# Recognition of a heme oxygenase by a minibinder

The starting design is a 73-residue minibinder that rests an aromatic N-terminal loop and its first and third helices against the biliverdin-producing heme oxygenase of Paenibacillus.

Target: MTTTIVSRLREETAPFHDQIEQNPYAKAIMDKSLTLETYKTYLEKFYGFIVPSEKALSALPEWEERGFDIESRLKTPLLENDLEQLGLTKRQIEELPRCGNLPDVSTLPRALGYLYVLEGSTLGGQLITKQLKAILSVDPEVNGRYFNSYGAELRTKWSEFREFLLENVKEEEQEQVLTAAKETFILLDQWLKEDSGSHTAVI

Starting binder: QKPFFPFFFWYVLDDEDYLDLIDILNKIKNGEPLTESEIKLLKEKGEEYPDPIAYMIRVFLGDDFSFNFFLDF

This is the structural model for those sequences.
Amino acid sequence: MTTTIVSRLREETAPFHDQIEQNPYAKAIMDKSLTLETYKTYLEKFYGFIVPSEKALSALPEWEERGFDIESRLKTPLLENDLEQLGLTKRQIEELPRCGNLPDVSTLPRALGYLYVLEGSTLGGQLITKQLKAILSVDPEVNGRYFNSYGAELRTKWSEFREFLLENVKEEEQEQVLTAAKETFILLDQWLKEDSGSHTAVI
Amino acid sequence: QKPFFPFFFWYVLDDEDYLDLIDILNKIKNGEPLTESEIKLLKEKGEEYPDPIAYMIRVFLGDDFSFNFFLDF
Repeated sequence: MTTTIVSRLREETAPFHDQIEQNPYAKAIMDKSLTLETYKTYLEKFYGFIVPSEKALSALPEWEERGFDIESRLKTPLLENDLEQLGLTKRQIEELPRCGNLPDVSTLPRALGYLYVLEGSTLGGQLITKQLKAILSVDPEVNGRYFNSYGAELRTKWSEFREFLLENVKEEEQEQVLTAAKETFILLDQWLKEDSGSHTAVI
Repeated sequence: QKPFFPFFFWYVLDDEDYLDLIDILNKIKNGEPLTESEIKLLKEKGEEYPDPIAYMIRVFLGDDFSFNFFLDF
């Protein structure tokens, strides 16, 4: 009956979501073969995608204009914390490879499409956090903060984001939102599958 | 040993049901009592989507917790 941007996002991105779940890190978590070294590589991959994306995302004036607290949703500090707690120096973190093929988030609708993917992933992080603790003794308060991004505030953060989508996406903007969400899944999946190259920083 | 995959919890489960199940499983792990509606939700979703719910149960409660957990209510 009533089609909303939220229902369209869920239905129309489902195949891309299924595809990204086939990445080797997700498989290693599911089959309990993940090692601490592979966990570090997974975080390094997220760092290379998320940090440059968040710089572009933060530059949009519309967040303040619309009363959306984008600063509270940035995950760069959590990734930096986790990588340092896993033994990387600040210099090694600064030298990590950056993804060169990022989704365009230069408009509010496209930024919301990107955020749908990254905010939605915080829901899956509840399962990932439990698995990381069980397999590797990763502590969600110490070296596992990224996957446990919002902790007890998860439901509130997700509900507020869904409300924002419903209130701030015009009908004519929906295709931009959907396109950006699909591209974010595709490009993140491609990045997770790329070899990291030889730029592993060592202490 | 190929697992079914977990974005079933987005496409199979409504996001509010997923979040409610996360809360329910945390309560069980912490030894907190469930309400009748919480028990009903867990049983209903466990019957409707047995493999996804069994996976969530094992993640939260350990491998020793049987697939029959929802039948013990």

The loop lies along target R10, H17 and M30. Helix 1 covers target L123 and offers acidic side chains to R155 and R162, while helix 3 meets target L127, K130 and Q131. All structures and binding effects described here are computed, not measured.

Each variant is compared with its parent, the best design so far, which stays in place unless changes are explicitly kept. Changed residues always belong to the binder, and their contact partners to the target.

## The loop and the start of helix 1

L13→R and D15→T alter a residue whose backbone hydrogen-bonds to target R10 and an aspartate that bonds to W158 and pairs with R162. Computed binding goes down. The backbone bond survives, and threonine touches L123 and W158 without the salt bridge. Neighbouring loop contacts also rearrange, leaving the cause unclear.

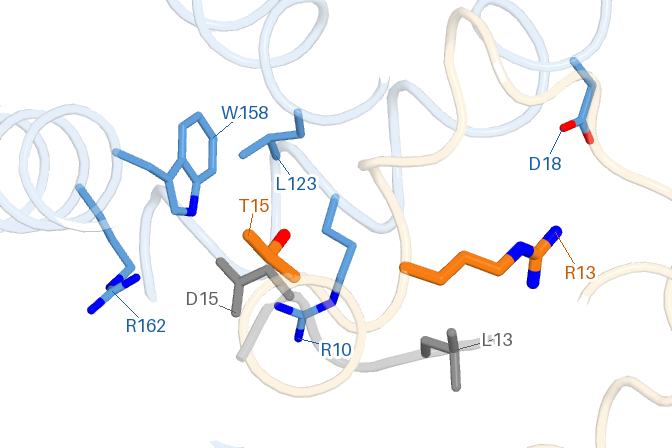
D15→T and L13→R near target R10, W158 and R162, with old side chains gray, new ones orange and target residues blue. Dashes in these pictures mark polar contacts in a single prediction; a bond that most other predictions lack is treated as absent in the text.

P6→L, Y11→F, E16→R and D20→V replace a contact with target M30, a hydrogen-bond partner of H17 and two acids paired with R155. Predicted binding is greatly reduced, and no reliable pose emerges. Removing both acids while placing an arginine near R155 probably turns attraction into repulsion.

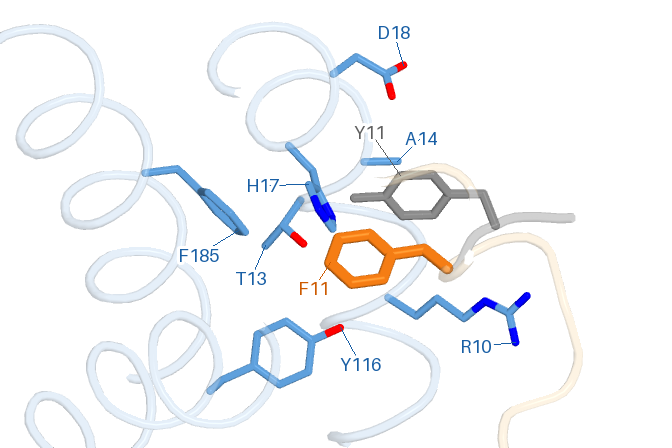
Y11→F laid onto the parent's pose, near target R10, A14 and H17.

The next variant combines P3→E, at a position without steady contacts, with F9→M beside target L127, D15→E beside W158 and R162, and Y18→E against L123. Computed binding falls steeply, and the binder cannot be placed with confidence. A carboxylate facing nonpolar L123 is one likely cost.

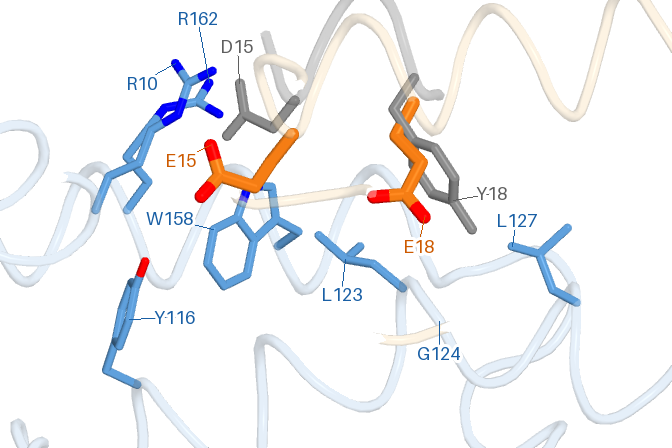
D15→E and Y18→E with target L123, W158 and R162.

D15→P and Y18→F remove the acid that engages target W158 and R162 and the hydroxyl that bonds to the L123 backbone. The pair is predicted to stabilize the complex, and both changes are kept. Proline lies against L123 and W158, and phenylalanine against L123 and L127. This patch seems to suit nonpolar groups, and proline often fits a helix's first turn, although neither change is tested alone.

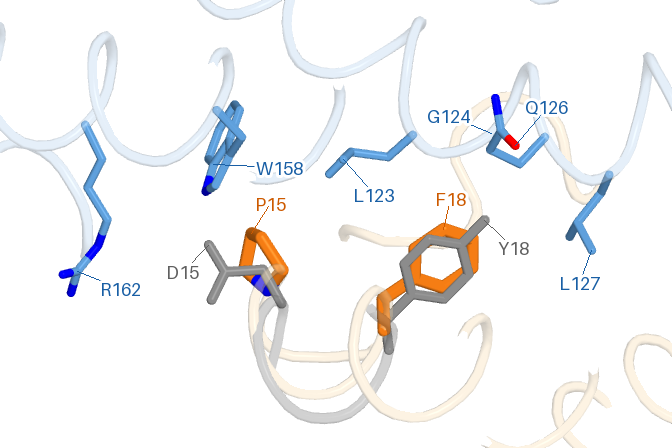
D15→P and Y18→F beside target L123, L127 and W158.

## The aromatic loop and the helical face

P6→G removes a ring touching target M30 and L127, while F60→Y adds a hydroxyl to one touching L127 and K130. Predicted binding is essentially unchanged. Glycine only grazes E21 and M30, and tyrosine keeps the old contacts, suggesting that the proline contributes little.

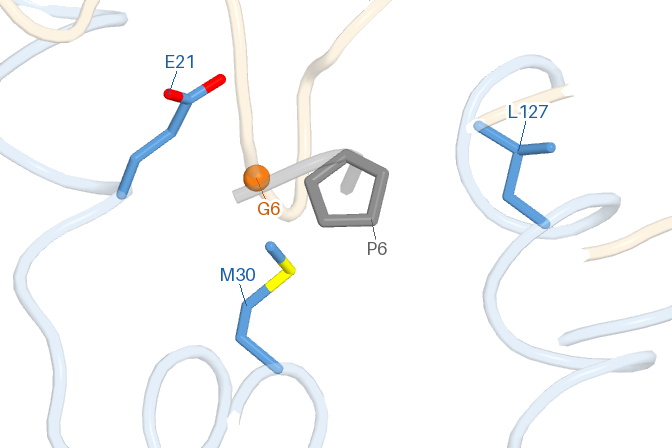
P6→G near target E21, M30 and L127.

F5→M and P6→A alter loop contacts with target E21, A26, M30 and L127. They come with L19→Q, where leucine nestles among L123, L154 and R155, and Y55→F, where tyrosine hydrogen-bonds to Q131. Computed binding drops sharply. Glutamine bonds to Q126 but leaves both target leucines, and phenylalanine retains only M30. Lost packing from both helices is the likely reason.

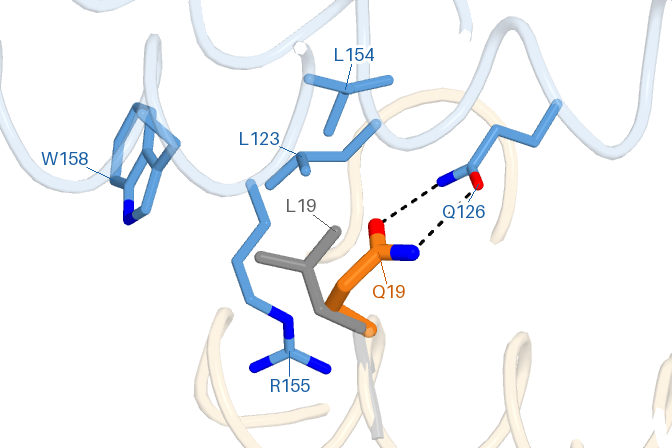
L19→Q among target L123, Q126, L154 and R155.

P6→G and F60→Y return alongside F7→G, which removes a ring lodged against target F46, S121 and I128, and N26→R, at the fringe of K130. Predicted binding holds about level. Neither G7 nor R26 of the binder finds a steady partner, so the ring's apparently extensive contacts may be dispensable.

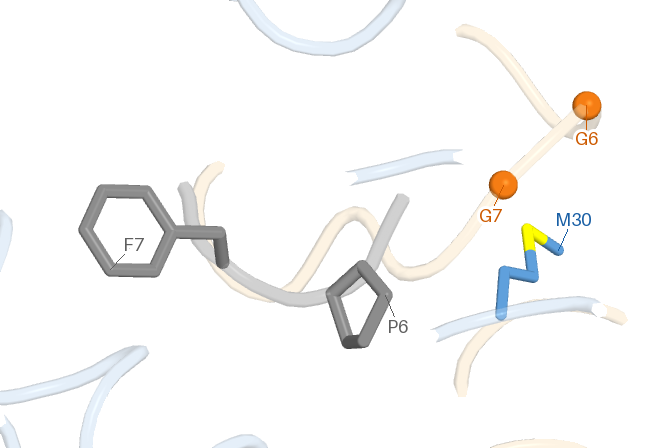
F7→G and P6→G near target M30, with the parent laid onto the new pose.

P6→S, beside target M30, accompanies W10→V, which shrinks a ring spanning H17, Y116, G120 and L123. The same variant carries L19→K at the L123 and L154 patch and D23→L at a salt bridge to R155. Together they are predicted to destabilize the complex severely, leaving no dependable pose. Losing the indole and putting charge in a nonpolar site could each contribute.

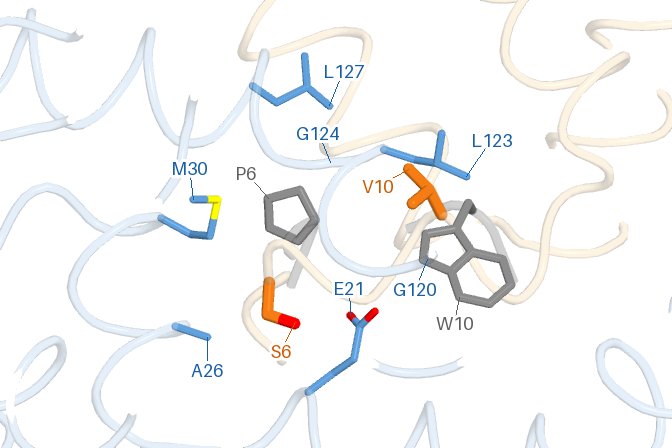
W10→V and P6→S with target M30, G120, L123 and L127.

F7→S, L13→M, D23→N and F60→I change the ring beside target F46, a light contact with R10, an acid paired with R155 and the ring on L127 and K130. Computed binding scarcely moves. Serine brushes E21, methionine brushes R10, asparagine loses R155, and isoleucine preserves the packing. This particular salt bridge appears expendable, perhaps because binder E16 and D20 remain.

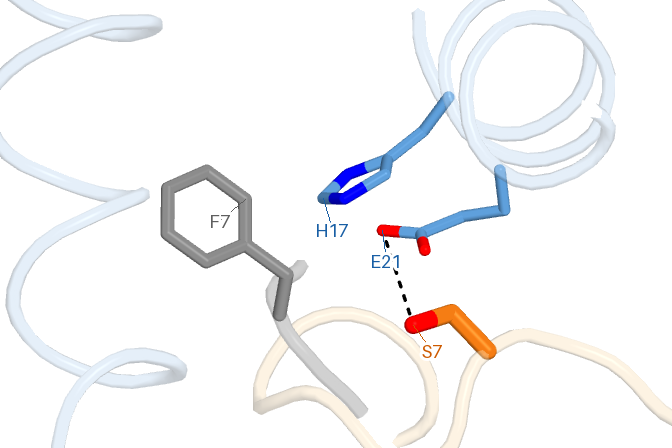
F7→S near target H17 and E21, with the parent laid onto the new pose.

F8→W enlarges a ring surrounded by target H17, I20, E21, S121 and F185, while F18→L, I22→S and Y55→N shrink side chains on or near L127. A large loss of predicted binding follows, with the pose unresolved. Thinner nonpolar cover over L123 and L127 is a plausible cause.

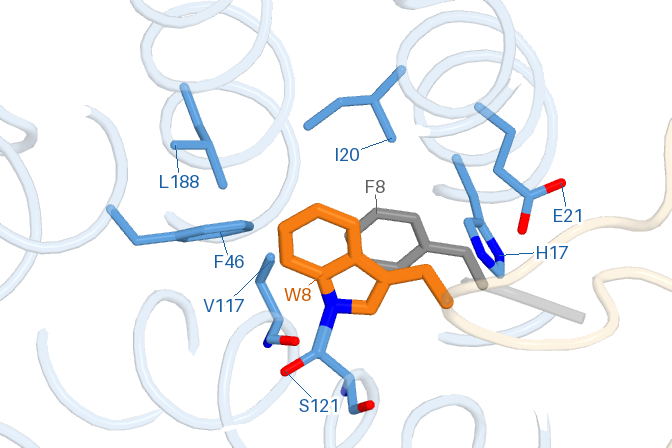
F8→W among target H17, I20, E21 and S121.

F8→S alters the same ring, together with Y11→F at a hydrogen bond to target D18, E16→K at a salt bridge to R155, and Y55→R against M30, L127 and Q131. Predicted binding is reduced. Serine bonds to E21, but the D18 bond and the salt bridge disappear, and the new arginine has no steady partner. Any of these losses may matter.

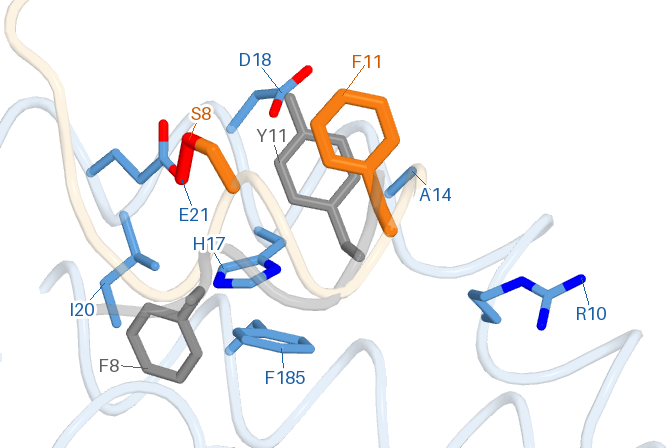
Y11→F and F8→S near target A14, H17, D18 and E21.

P3→L and L13→H affect residues with little or no target contact, while E16→Q neutralizes a partner of R155 and M56→E charges a contact with L127. Computed binding goes far down, and the model settles on no clear arrangement. The helical changes are the likelier causes, since each mismatches the chemistry opposite it.

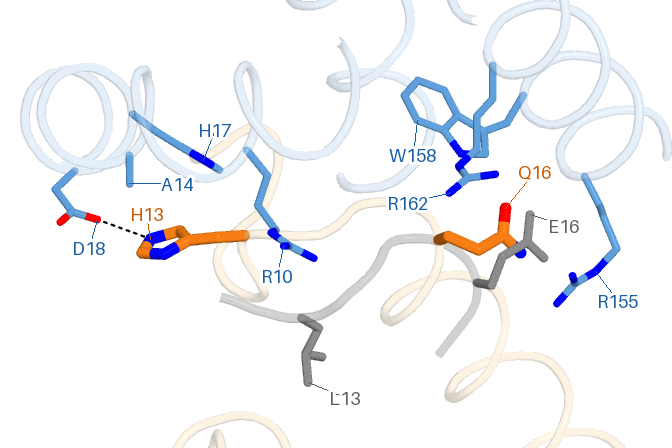
E16→Q and L13→H with target R10, R155 and R162.

## The charged rim and the N-terminus

F8→K replaces the ring beside target H17 and I20, and D20→N an acid paired with R155. K29→E reverses a charge with no steady partner, and F60→Y again modifies the contact with L127 and K130. Predicted binding is improved, and this variant becomes the parent. The new glutamate forms a salt bridge with K130, asparagine hydrogen-bonds to R155, and tyrosine keeps its packing, while the new lysine makes no lasting contact. The added charge pair may explain the gain, but it is not isolated.

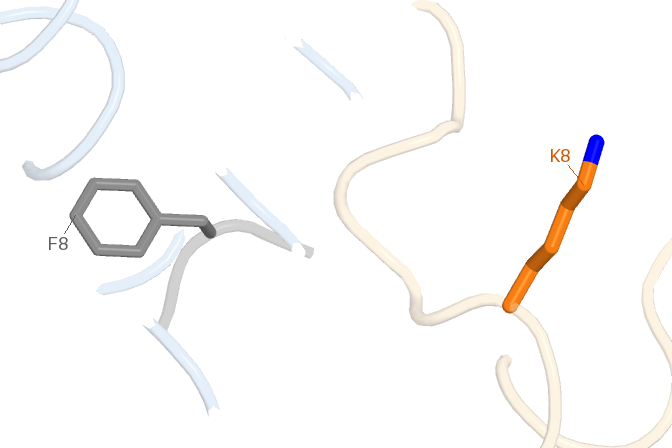
F8→K with the parent laid onto the new pose and no target residue close enough to draw.

F5→P changes a residue now free of the target, Y11→H the ring on H17 and D18, and E16→K and D23→E the acids paired with R155. The set is predicted to destabilize the complex strongly. Histidine preserves the ring's contacts, but both salt bridges fade, the pose shifts, and helix 3 loses contacts with M30, L127 and Q131. Repulsion between the lysine and R155 may contribute.

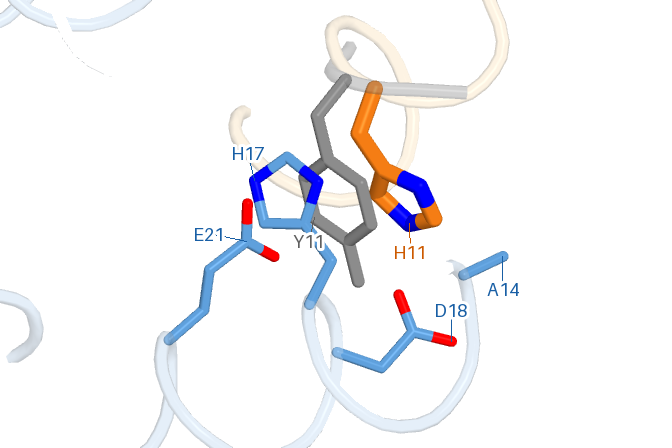
Y11→H beside target H17 and D18.

K2→P, P3→A, P6→G and F7→G all fall at positions without steady target contacts in this parent. Computed binding goes up, and the changes are carried forward. Both glycines skim target D18, and binder D14 gains a salt bridge to target R10. A more pliable loop might allow that pairing, although the same glycines brought no predicted gain in an earlier combination.

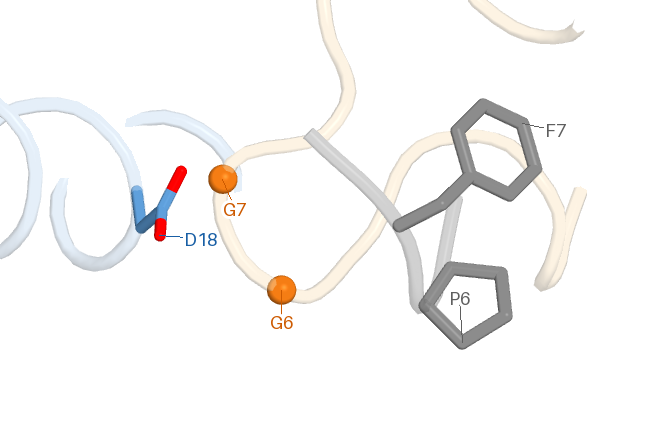
F7→G and P6→G near target D18, with the parent laid onto the new pose.

Q1→E and L13→F alter glancing contacts with target M30 and R10, while L19→R and D23→K replace the leucine and an acid that engage R155. Predicted binding is much reduced, with no trustworthy pose. Positive charges probably repel R155, and arginine is a poor substitute for leucine against L123 and L154.

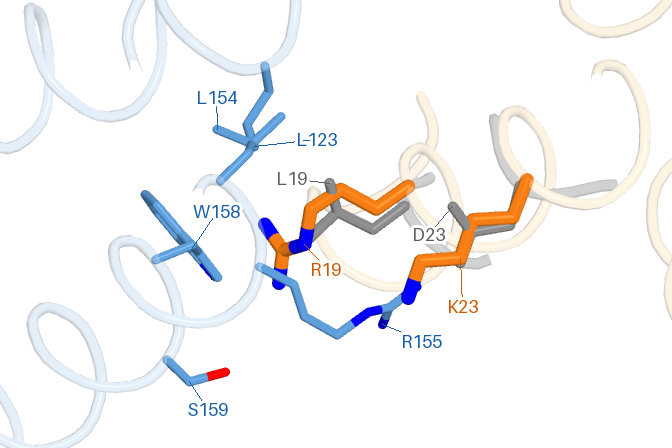
L19→R and D23→K laid onto the parent's pose, near target L123, L154 and R155.

Q1→M, near target M30, and F4→W, without a steady partner, join E16→R opposite R155 and F18→N on L123 and L127. Computed binding declines heavily, and the binder's placement is uncertain. Charge reversal and the loss of an aromatic contact are both reasonable explanations.

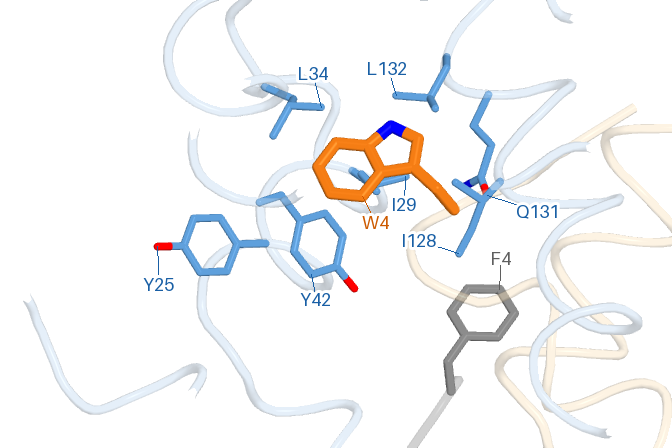
F4→W laid onto the parent's pose, near target Y25, I29 and I128.

G7→N adds a side chain near target D18, F9→V trims one on E21 and M30, P15→F enlarges one on L123 and W158, and D63→Q neutralizes the partner of K32. The predicted result is a much less stable complex. Asparagine bonds to D18 and phenylalanine reaches Y116, but valine merely brushes L127 and the K32 salt bridge vanishes. Binder W10 also loses target L123, and binder D14 loses R10, suggesting that the bulkier ring displaces its neighbours.

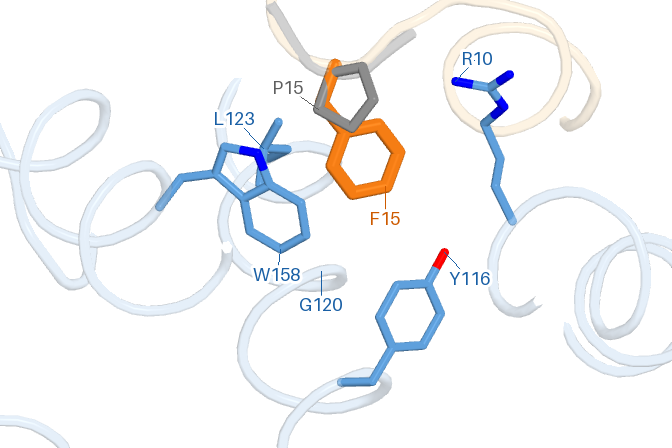
P15→F among target R10, Y116, L123 and W158.

## The interface as a whole

The best design carries K2→P, P3→A, P6→G, F7→G, F8→K, D15→P, Y18→F, D20→N, K29→E and F60→Y. Its predicted binding is far better than that of the starting design, and its interface is modelled with confidence.

Final binder: QPAFFGGKFWYVLDPEDFLNLIDILNKIENGEPLTESEIKLLKEKGEEYPDPIAYMIRVYLGDDFSFNFFLDF

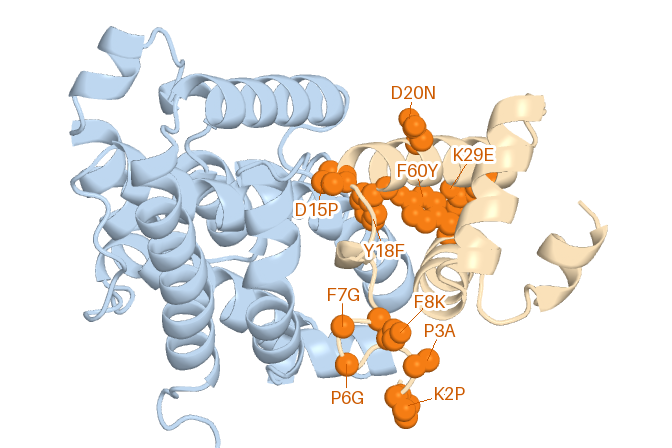
The final complex, with the target pale blue, the binder pale orange and side chains that differ from the start as orange spheres.

The predictions favor a nonpolar centre over target L123, L127, L154 and W158. The binder supplies it through a compact P15, aromatic W10 and F18, aliphatic L19, and Y55, M56 and V59 on helix 3, while position 60 accepts phenylalanine, tyrosine or isoleucine. Binder Y11 and Y55 also provide hydrogen bonds to target D18 and Q131.

Around that centre, the predictions favor acids facing the target's basic residues: binder D14 with R10, E16 with R155, E29 with K130 and D63 with K32. Asparagine is tolerated at binder position 20 or 23, and positions 6 to 8 need no rings. Because changes come in groups, individual roles remain inferences. The patterns to avoid, on that evidence, are positive charge near target R155, polar replacements at binder positions 18, 19 and 56, a bulky residue at 15, and loss of binder W10, Y11, E16 or Y55.